# Tuning a helical minibinder against a Xanthobacter CerR family protein

The starting design was a 63-residue minibinder that laid its second and third helices against the target, a CerR family C-terminal domain-containing protein from Xanthobacter. All structures and binding changes described here were computational predictions, and none was checked by experiment.

Target sequence: MADVTLSAIPYHFGGKRELYMEAAREIADYAHVRVGALCAILDDPAIASPEERLEKALTGYLRVLLDDAEPCTWASFFARCAYDNDEAFQLIHDQAIAPFQEKLVAAVRMIAPASINDESVRLRVTAIVTGIAGFRLLRGILLRGMDWTEFKSAHMAKVDALIHGLTRSDLLTGTP

Starting binder sequence: SFDRRIKRAYREMLRNGATEEEFLDFLLDEFRRNGNSPENKRIILKYYIKFIDYFGERPRFLQ

Predicted starting complex, target first:
């Protein structure tokens, strides 16, 4: 074992990990606040239609992911954490993703027929949450698949219309 | 401003051919000195993520 490499290794690996985990915490804190607002939509008694609450929460989720106030590089960092499924992603998941996902599961459960089992409801929610996340985090798949040069506000309106239809369709909330 | 100072230092280091280790040491020093301010922390972490992208290890699934 080389002594000179021992003296350098803990500092640099600790510092690299320190900044990595701090970036993850910053994303988790930011997302936690924004997710809280989305969860409030799902619980909002002023929105009588559960389909409307679900639609507004999902379109709001798309806006959280596409917020121009956040640098594009945060999306790449989040995608790396999500793919690695590491300690950083566990932090982000537990603070932001899981609370929102559980609220969405409950919301879909309220609309979906009892004949659809809980695992199927959870799978549908997981698929749509992951799919919407892909519009930011898997940009190459989106752009090449749609033959778009960029993702614009006109395209966002098309995604909004898709979300509107899904929340009222058997695919998400009914019997397929 | 703090953002301008960090941006200027980061660009100068890129121009001068700073090593990956030198960038990390700079950002870690700034984080330890100025990271108590939420705004300054966010700025430092912005440049940390730019540093990762610039010197970029491929995601593990590409390695």
């Amino acid at each position: 074992m080389a002594d000179v490499t021992l003296s350098a290794i803990p500092y640099h690996f600790g510092g690299k990990r320190e900044l990595y985990m701090e970036a993850a915490r910053e994303i988790a804190d930011y997302a936690h606040v924004r997710v809280g607002a989305l969860c409030a939509i799902l619980d909002d008694p002023a929105i009588a239609s559960p389909e409307e609450r679900l639609e507004k929460a999902l379109t709001g989720y798309l806006r959280v992911l596409l917020d121009d106030a956040e640098p594009c590089t945060w999306a790449s960092f989040f995608a790396r954490c999500a793919y690695d499924n590491d300690e950083a992603f566990q932090l982000i998941h537990d603070q932001a993703i899981a609370p929102f996902q559980e609220k969405l599961v409950a919301a879909v459960r309220m609309i979906a027929p009892a004949s659809i089992n809980d695992e199927s409801v959870r799978l549908r929610v997981t698929a749509i949450v992951t799919g919407i996340a892909g519009f930011r985090l898997l940009r190459g798949i989106l752009l090449r698949g749609m033959d778009w040069t960029e993702f614009k506000s006109a395209h966002m309106a098309k995604v909004d219309a898709l979300i509107h239809g899904l929340t009222r369709s058997d695919l998400l909330t009914g019997t397929p | 401003s703090f953002d301008r100072r960090i941006k200027r230092a980061y660009r100068e280091m890129l121009r001068n051919g700073a090593t990956e280790e030198e960038f990390l040491d700079f950002l870690l020093d700034e984080f330890r000195r100025n990271g108590n301010s939420p705004e300054n922390k966010r700025i430092i972490l912005k440049y940390y993520i730019k540093f990762i992208d610039y010197f970029g290890e491929r995601p593990r699934f590409l390695q």

On binder helix 2, L24, L28 and F31 covered the target's G15, K16, L19 and E22. Beside them, binder E21 hydrogen-bonded to target H12, and binder R32 formed a salt bridge with target E18. On helix 3, L45 and Y48 lay along the target helix that carries L19 and E26, while binder I49 and I52 reached a patch made of target T73, W74 and F77. Binder K41 and R42 paired with target E26 and E70, respectively, and binder K46 rested on target P71.

## 1. Positions 49 and 58

The first mutant changed I to F at position 49 and R to K at position 58, and was more likely to bind, by the model. The isoleucine had met target T73, W74 and F77. The phenylalanine kept W74 and F77 and reached across to target A23 and I27, plausibly filling a hydrophobic space between target helices. Position 58 made no lasting contact in either form.

The binder resettled, bringing its Y48 onto target F77 and giving up the links from its K41 to target E26 and its K46 to target P71. Both mutations were kept, and this mutant became the reference, the design on which later mutants were built and judged.

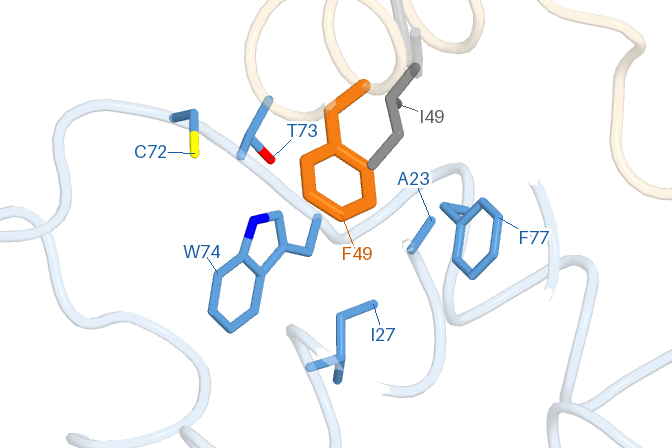
I to F at position 49 among target A23, I27, W74 and F77, with the old side chain gray, the new one orange and target residues blue. Throughout, dashed lines are the polar contacts of just the one model drawn; only those that persist from model to model count as bonds in the text.

## 2. Positions 27, 31 and 42

Changing L to F at position 27, F to R at position 31 and R to M at position 42 was predicted to diminish binding. Binder R31 stayed against target E18 and L19 and formed a salt bridge with E22, but binder K41 lost its own bridge to that glutamate. The arginine may simply have displaced an existing partner at the cost of an aromatic ring. Binder M42 leaned on target E26, position 27 still only grazed target L19, and binder Y48 left target F77.

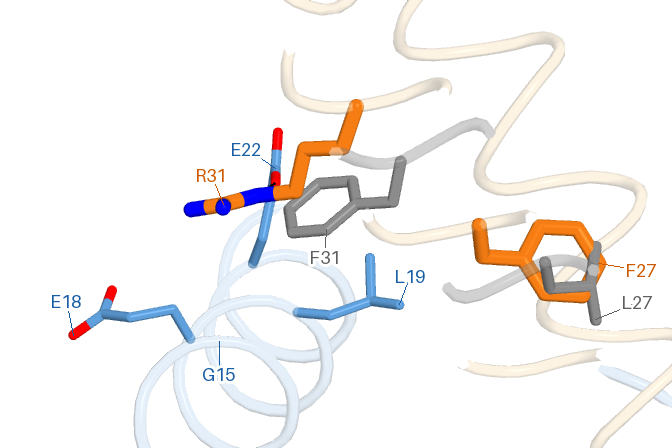
F to R at position 31 and L to F at position 27, near target E18, L19 and E22.

## 3. Positions 31 and 57

With F to M at position 31 and E to Y at position 57, the modelled interaction got weaker. Binder F31 had covered target E18, L19 and E22, whereas methionine only brushed L19. The previously unengaged position 57 now lay against target S76, F77 and R80 and hydrogen-bonded to the F77 backbone. These loop contacts apparently did not make up for the missing ring on helix 2.

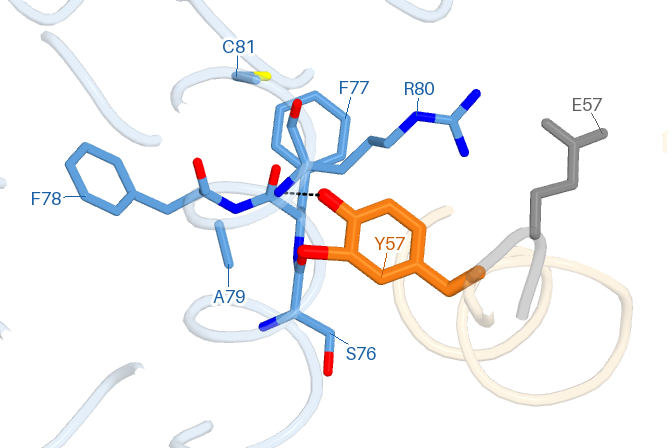
E to Y at position 57, beside target S76, F77 and R80.

## 4. Positions 36 and 42

Mutating N to R at position 36 and R to K at position 42 was predicted to boost binding. Binder N36 had had no regular partner, but the longer arginine reached target F13. Binder R42 had only skimmed target E26, and lysine formed a salt bridge with it, perhaps because its compact charged tip fitted better. Either mutation could have been responsible, and both entered the reference.

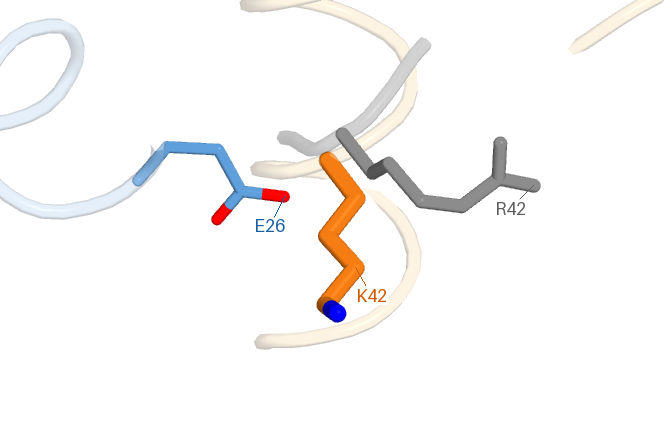
R to K at position 42, with target E26.

## 5. Positions 46, 57 and 58

This mutant combined K to S at position 46, E to Q at position 57 and K to Y at position 58. By the model, it was far less likely to bind. Little changed locally: binder S46 brushed target P71, position 57 lost a faint contact with target R80, and position 58 stayed free. The binder moved, separating its F31 from target G14 and its R36 from target F13, but the contacts did not clearly explain so large a loss.

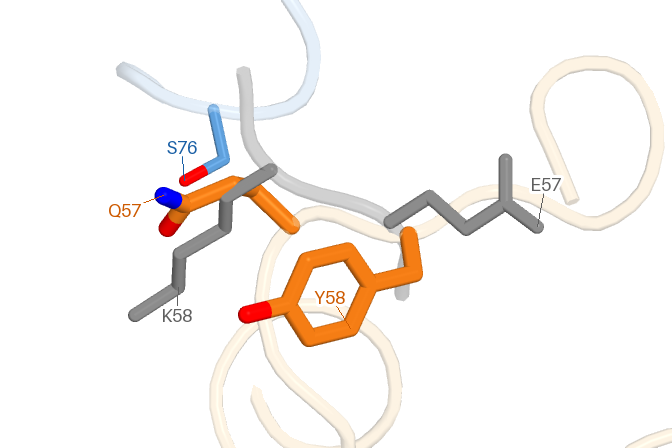
K to Y at position 58 and E to Q at position 57, with target S76 and the old binder overlaid on the new pose.

## 6. Positions 46 and 49

After K to M at position 46 and F to W at position 49, the modelled interaction got much weaker. Position 46 remained off the target. Tryptophan kept all of the phenylalanine's partners and added target E26, yet the binder was displaced. It gained salt bridges to target K16 and E18, while binder L28, F31 and R36 left target L19, G14 and F13, respectively. The larger ring may have fitted only by unseating helix 2.

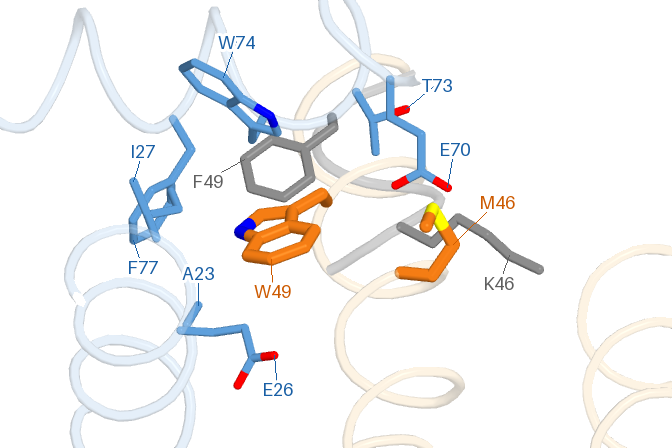
F to W at position 49 and K to M at position 46, with target A23, E26, I27, W74 and F77.

## 7. Positions 45 and 58

Changing L to Y at position 45 and K to S at position 58 was predicted to diminish binding sharply. Binder L45 had sat against target E22, A23 and E26, and tyrosine extended this to L19, while binder S58 grazed target R80. In the altered placement, binder R32 found target Y11, but binder F31 lost target G14 and E18, and binder R36 lost target F13. A bulky ring at this central site probably prevented the original seating.

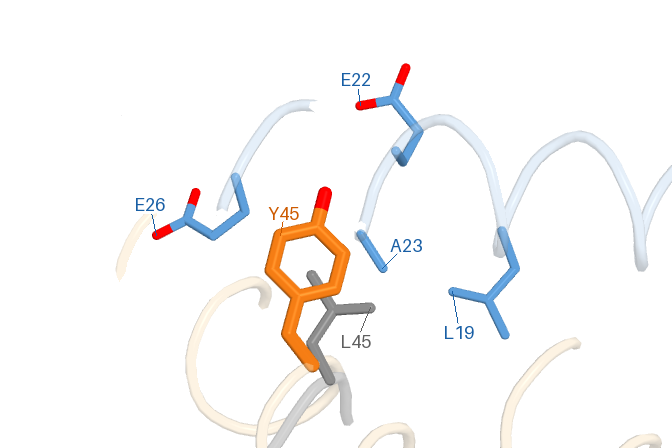
L to Y at position 45, facing target L19, E22, A23 and E26.

## 8. Positions 48 and 61

The mutant with Y to N at position 48 and F to L at position 61 was much less likely to bind, by the model. Binder Y48 had spread over target L19, Y20, A23 and F77. Asparagine retained only L19, adding a hydrogen bond to its backbone. The binder reoriented, and its L61 settled on target R17, Y20 and D86. Neither gain appeared to replace the broad surface that the tyrosine had buried.

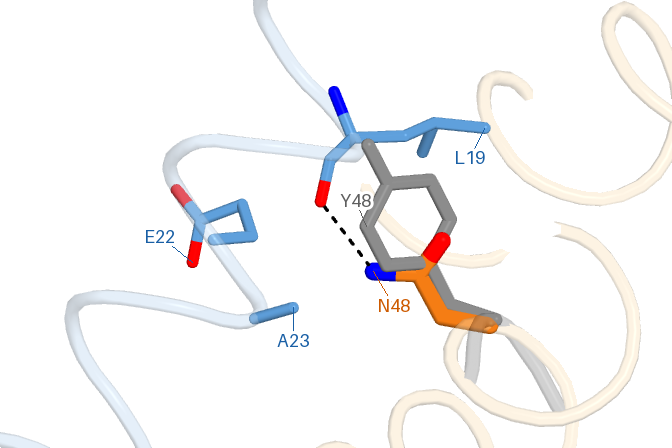
Y to N at position 48 near target L19, E22 and A23, with the old binder superimposed on the new pose.

## 9. Positions 28, 35 and 61

With L to Q at position 28, G to P at position 35 and F to I at position 61, the modelled interaction got far weaker. Binder Q28 kept the leucine's contact with target K16 but lost L19. Positions 35 and 61 lost marginal contacts with target F13 and L138, respectively, and the binder slid. A polar residue at 28 could have been costly, as could a rigid proline replacing a flexible loop glycine.

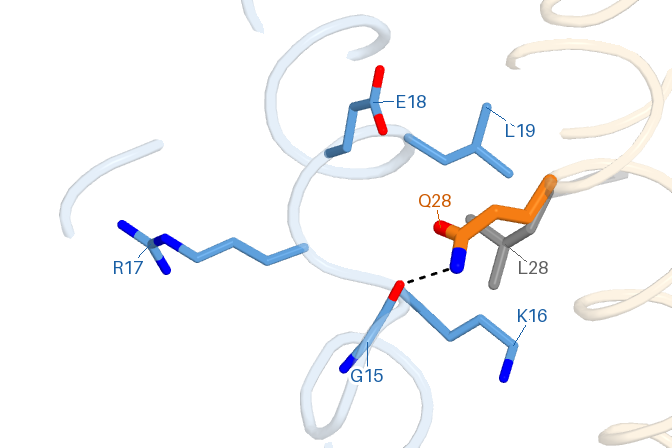
L to Q at position 28 near target G15, K16 and L19, with the old binder overlaid on the new pose.

## 10. Positions 41, 50 and 53

Together, K to R at position 41, K to R at position 50 and D to Y at position 53 were predicted to diminish binding greatly. Binder R41 kept the salt bridge to target E22 and added E26, while position 50 stayed at the fringe of target T73. Binder Y53 traded the aspartate's hydrogen bond to target S76 for packing against C72, T73 and S76. The binder moved, and its F31, R36 and Y48 lost target G14, F13 and F77, respectively. The added bulk may have disturbed the wider fit.

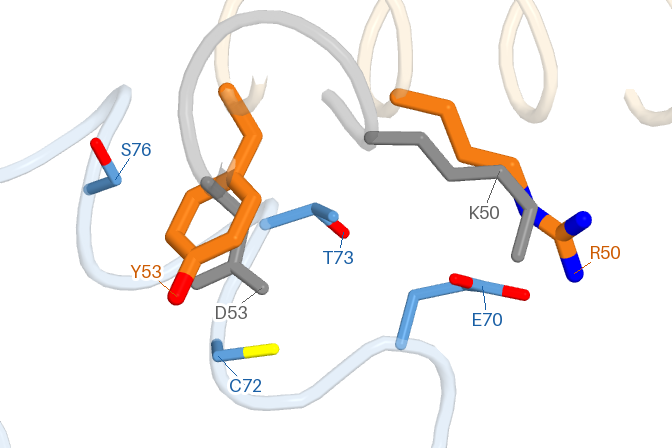
D to Y at position 53 and K to R at position 50, beside target C72, T73 and S76.

## 11. Positions 28 and 58

Changing L to K at position 28 and K to A at position 58 left the mutant far less likely to bind, by the model. Binder K28 met target G15 in place of K16 and L19, and the binder's contacts with target G14 and F13 loosened as it shifted. Position 58 stayed unengaged, so the likelier cause was a positive charge placed near target K16 and the nonpolar L19.

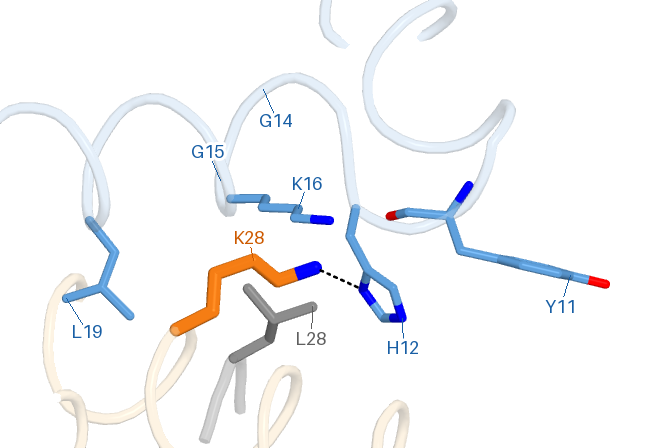
L to K at position 28, near target G15, K16 and L19.

## 12. Positions 27, 36 and 48

This mutant carried L to N at position 27, R to K at position 36 and Y to G at position 48, and its modelled interaction was much weaker. It could not be placed reliably on the target, so its contacts were unknown. Removing binder Y48, which had covered target L19, Y20, A23 and F77, was the most plausible cause and agreed with mutant 8.

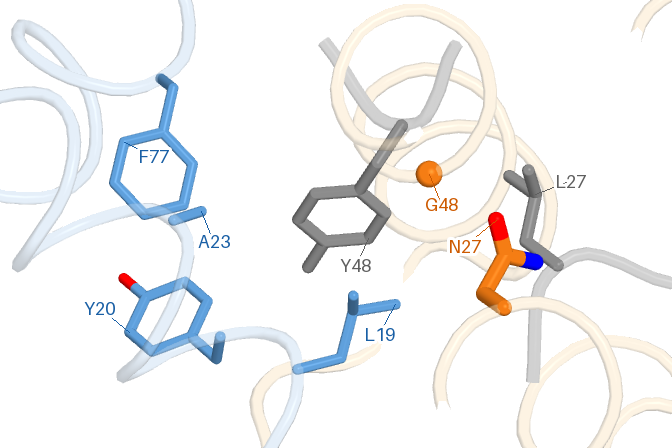
Y to G at position 48 and L to N at position 27, with target L19, Y20, A23 and F77.

## 13. Positions 31 and 32

Mutating F to Y at position 31 and R to G at position 32 was predicted to diminish binding. Tyrosine still covered target E18, L19 and E22 and hydrogen-bonded to E18, but it lost F13 and G14. Binder G32 only grazed target Y11, and binder R36 left target F13 as the binder moved. The hydroxyl may have repositioned the ring, or glycine may have loosened helix 2.

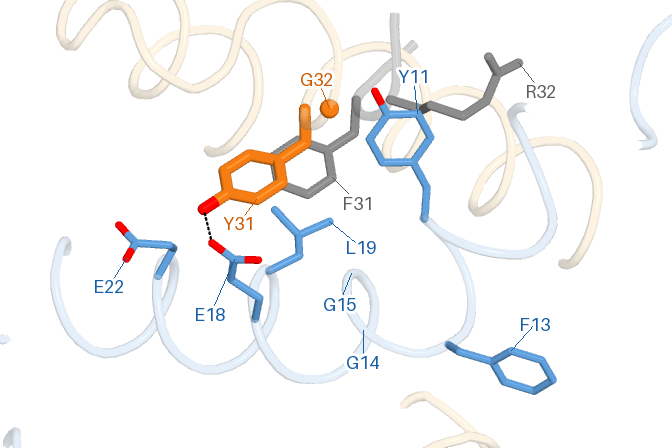
F to Y at position 31 and R to G at position 32, with target Y11, F13, E18, L19 and E22.

## 14. Positions 28, 49 and 50

With L to T at position 28, F to V at position 49 and K to S at position 50, the mutant was much less likely to bind, by the model. Binder V49 held target T73, W74 and F77 but, like the original isoleucine, fell short of A23 and I27. Binder T28 only skimmed target K16 and L19, and position 50 remained marginal. Both helices thus lost hydrophobic contact, which probably explained why the binder shifted.

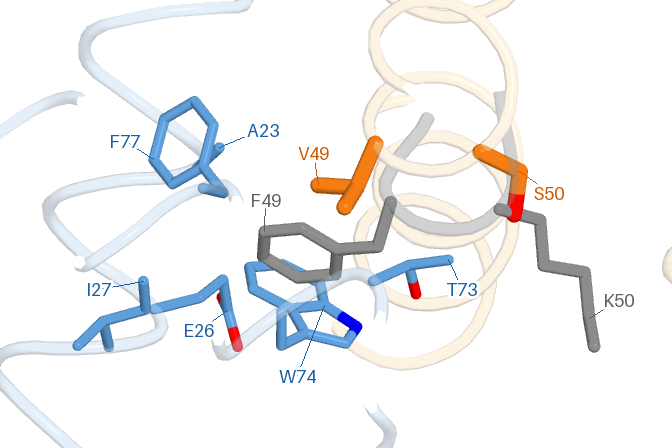
F to V at position 49 and K to S at position 50, among target A23, I27, T73, W74 and F77.

## 15. Positions 28, 49 and 61

After L to I at position 28, F to L at position 49 and F to E at position 61, the modelled interaction got far weaker. Of the phenylalanine's partners, binder L49 kept only target F77. In the new placement, binder I28 lay on target G15 and K16, and binder E61 brushed target F13, K16 and R17. Poor filling of the site around position 49 was again a likely contributor.

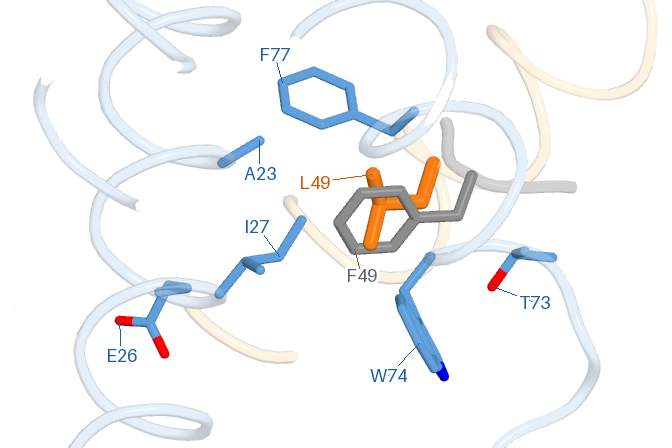
F to L at position 49, with target A23, I27, T73, W74 and F77.

## 16. Positions 11, 28 and 52

Changing R to E at position 11, L to V at position 28 and I to V at position 52 was predicted to boost binding. Binder V28 kept target K16 and exchanged L19 for G15, while binder V52 kept target F77 and added S76. Smaller nonpolar side chains may have let the helices sit closer. Position 11, on binder helix 1, made no lasting contact before or after, so any effect was presumably indirect. No mutation was tested alone, and all three passed into the reference.

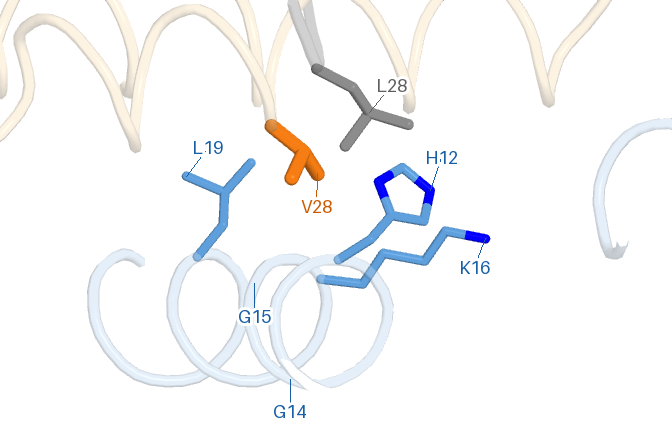
L to V at position 28, near target G15, K16 and L19.

## 17. Positions 42 and 57

With K to R at position 42 and E to Y at position 57, predicted binding was essentially unchanged, and the reference was retained. Binder R42 gave up the lysine's salt bridge and merely grazed target E26. Binder Y57 brushed target S76, without the extensive contacts seen in mutant 3. Either the effects offset each other or the salt bridge mattered little here.

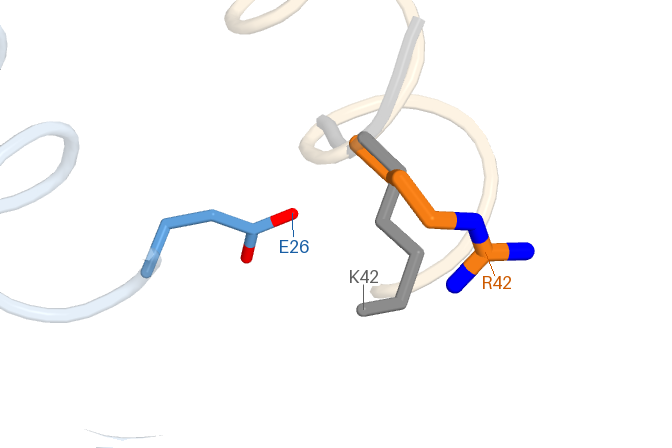
K to R at position 42, with target E26.

## The resulting design

Mutant 16 was the best design overall. By the model, it was far more likely to bind than the start, and its interface was predicted with confidence. It carried the mutations of mutants 1, 4 and 16, which gave the binder E11, V28, R36, K42, F49, V52 and K58.

Final binder sequence: SFDRRIKRAYEEMLRNGATEEEFLDFLVDEFRRNGRSPENKKIILKYYFKFVDYFGEKPRFLQ

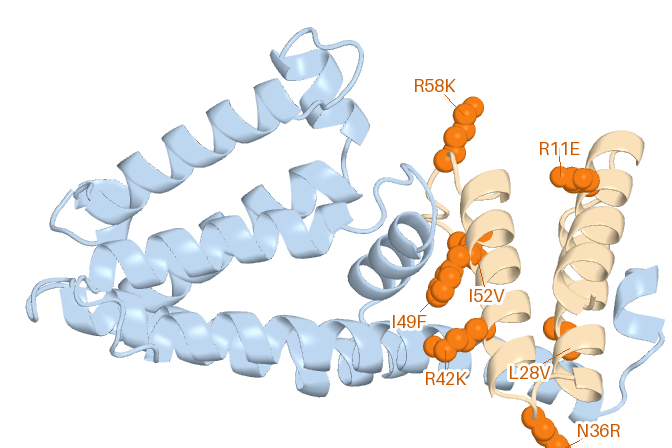
The whole final complex, with the target pale blue, the binder pale orange and side chains that differ from the start as orange spheres.

## What this target wants from a binder

The predictions favored a hydrophobic core on binder helix 3. Leucine at 45 lay against target E22, A23 and E26, tyrosine at 48 covered target L19, Y20, A23 and F77, and phenylalanine at 49 joined target A23 and I27 to T73, W74 and F77. A compact valine at 52 completed that face. On helix 2, they favored phenylalanine at 31 over target E18, L19 and E22, with valine at 28 and the unvaried leucine at 24 beside target K16.

Polar contacts lined the edge, where binder K41 and K42 paired with target E22 and E26 and binder D53 hydrogen-bonded to target S76. The bridge from position 42 seemed less critical, and the contact between binder R36 and target F13 was not among those of the final interface.

The predictions disfavored mutants with tyrosine at 45 or 53, a small residue at 48, tryptophan or an aliphatic residue at 49, a polar or charged residue at 28, or arginine, methionine or tyrosine at 31. Because mutations always came in groups, these preferences are inferences. Overall, the predictions favored side chains sized to preserve the seating of both helices, and extra contacts seldom compensated for disturbing it.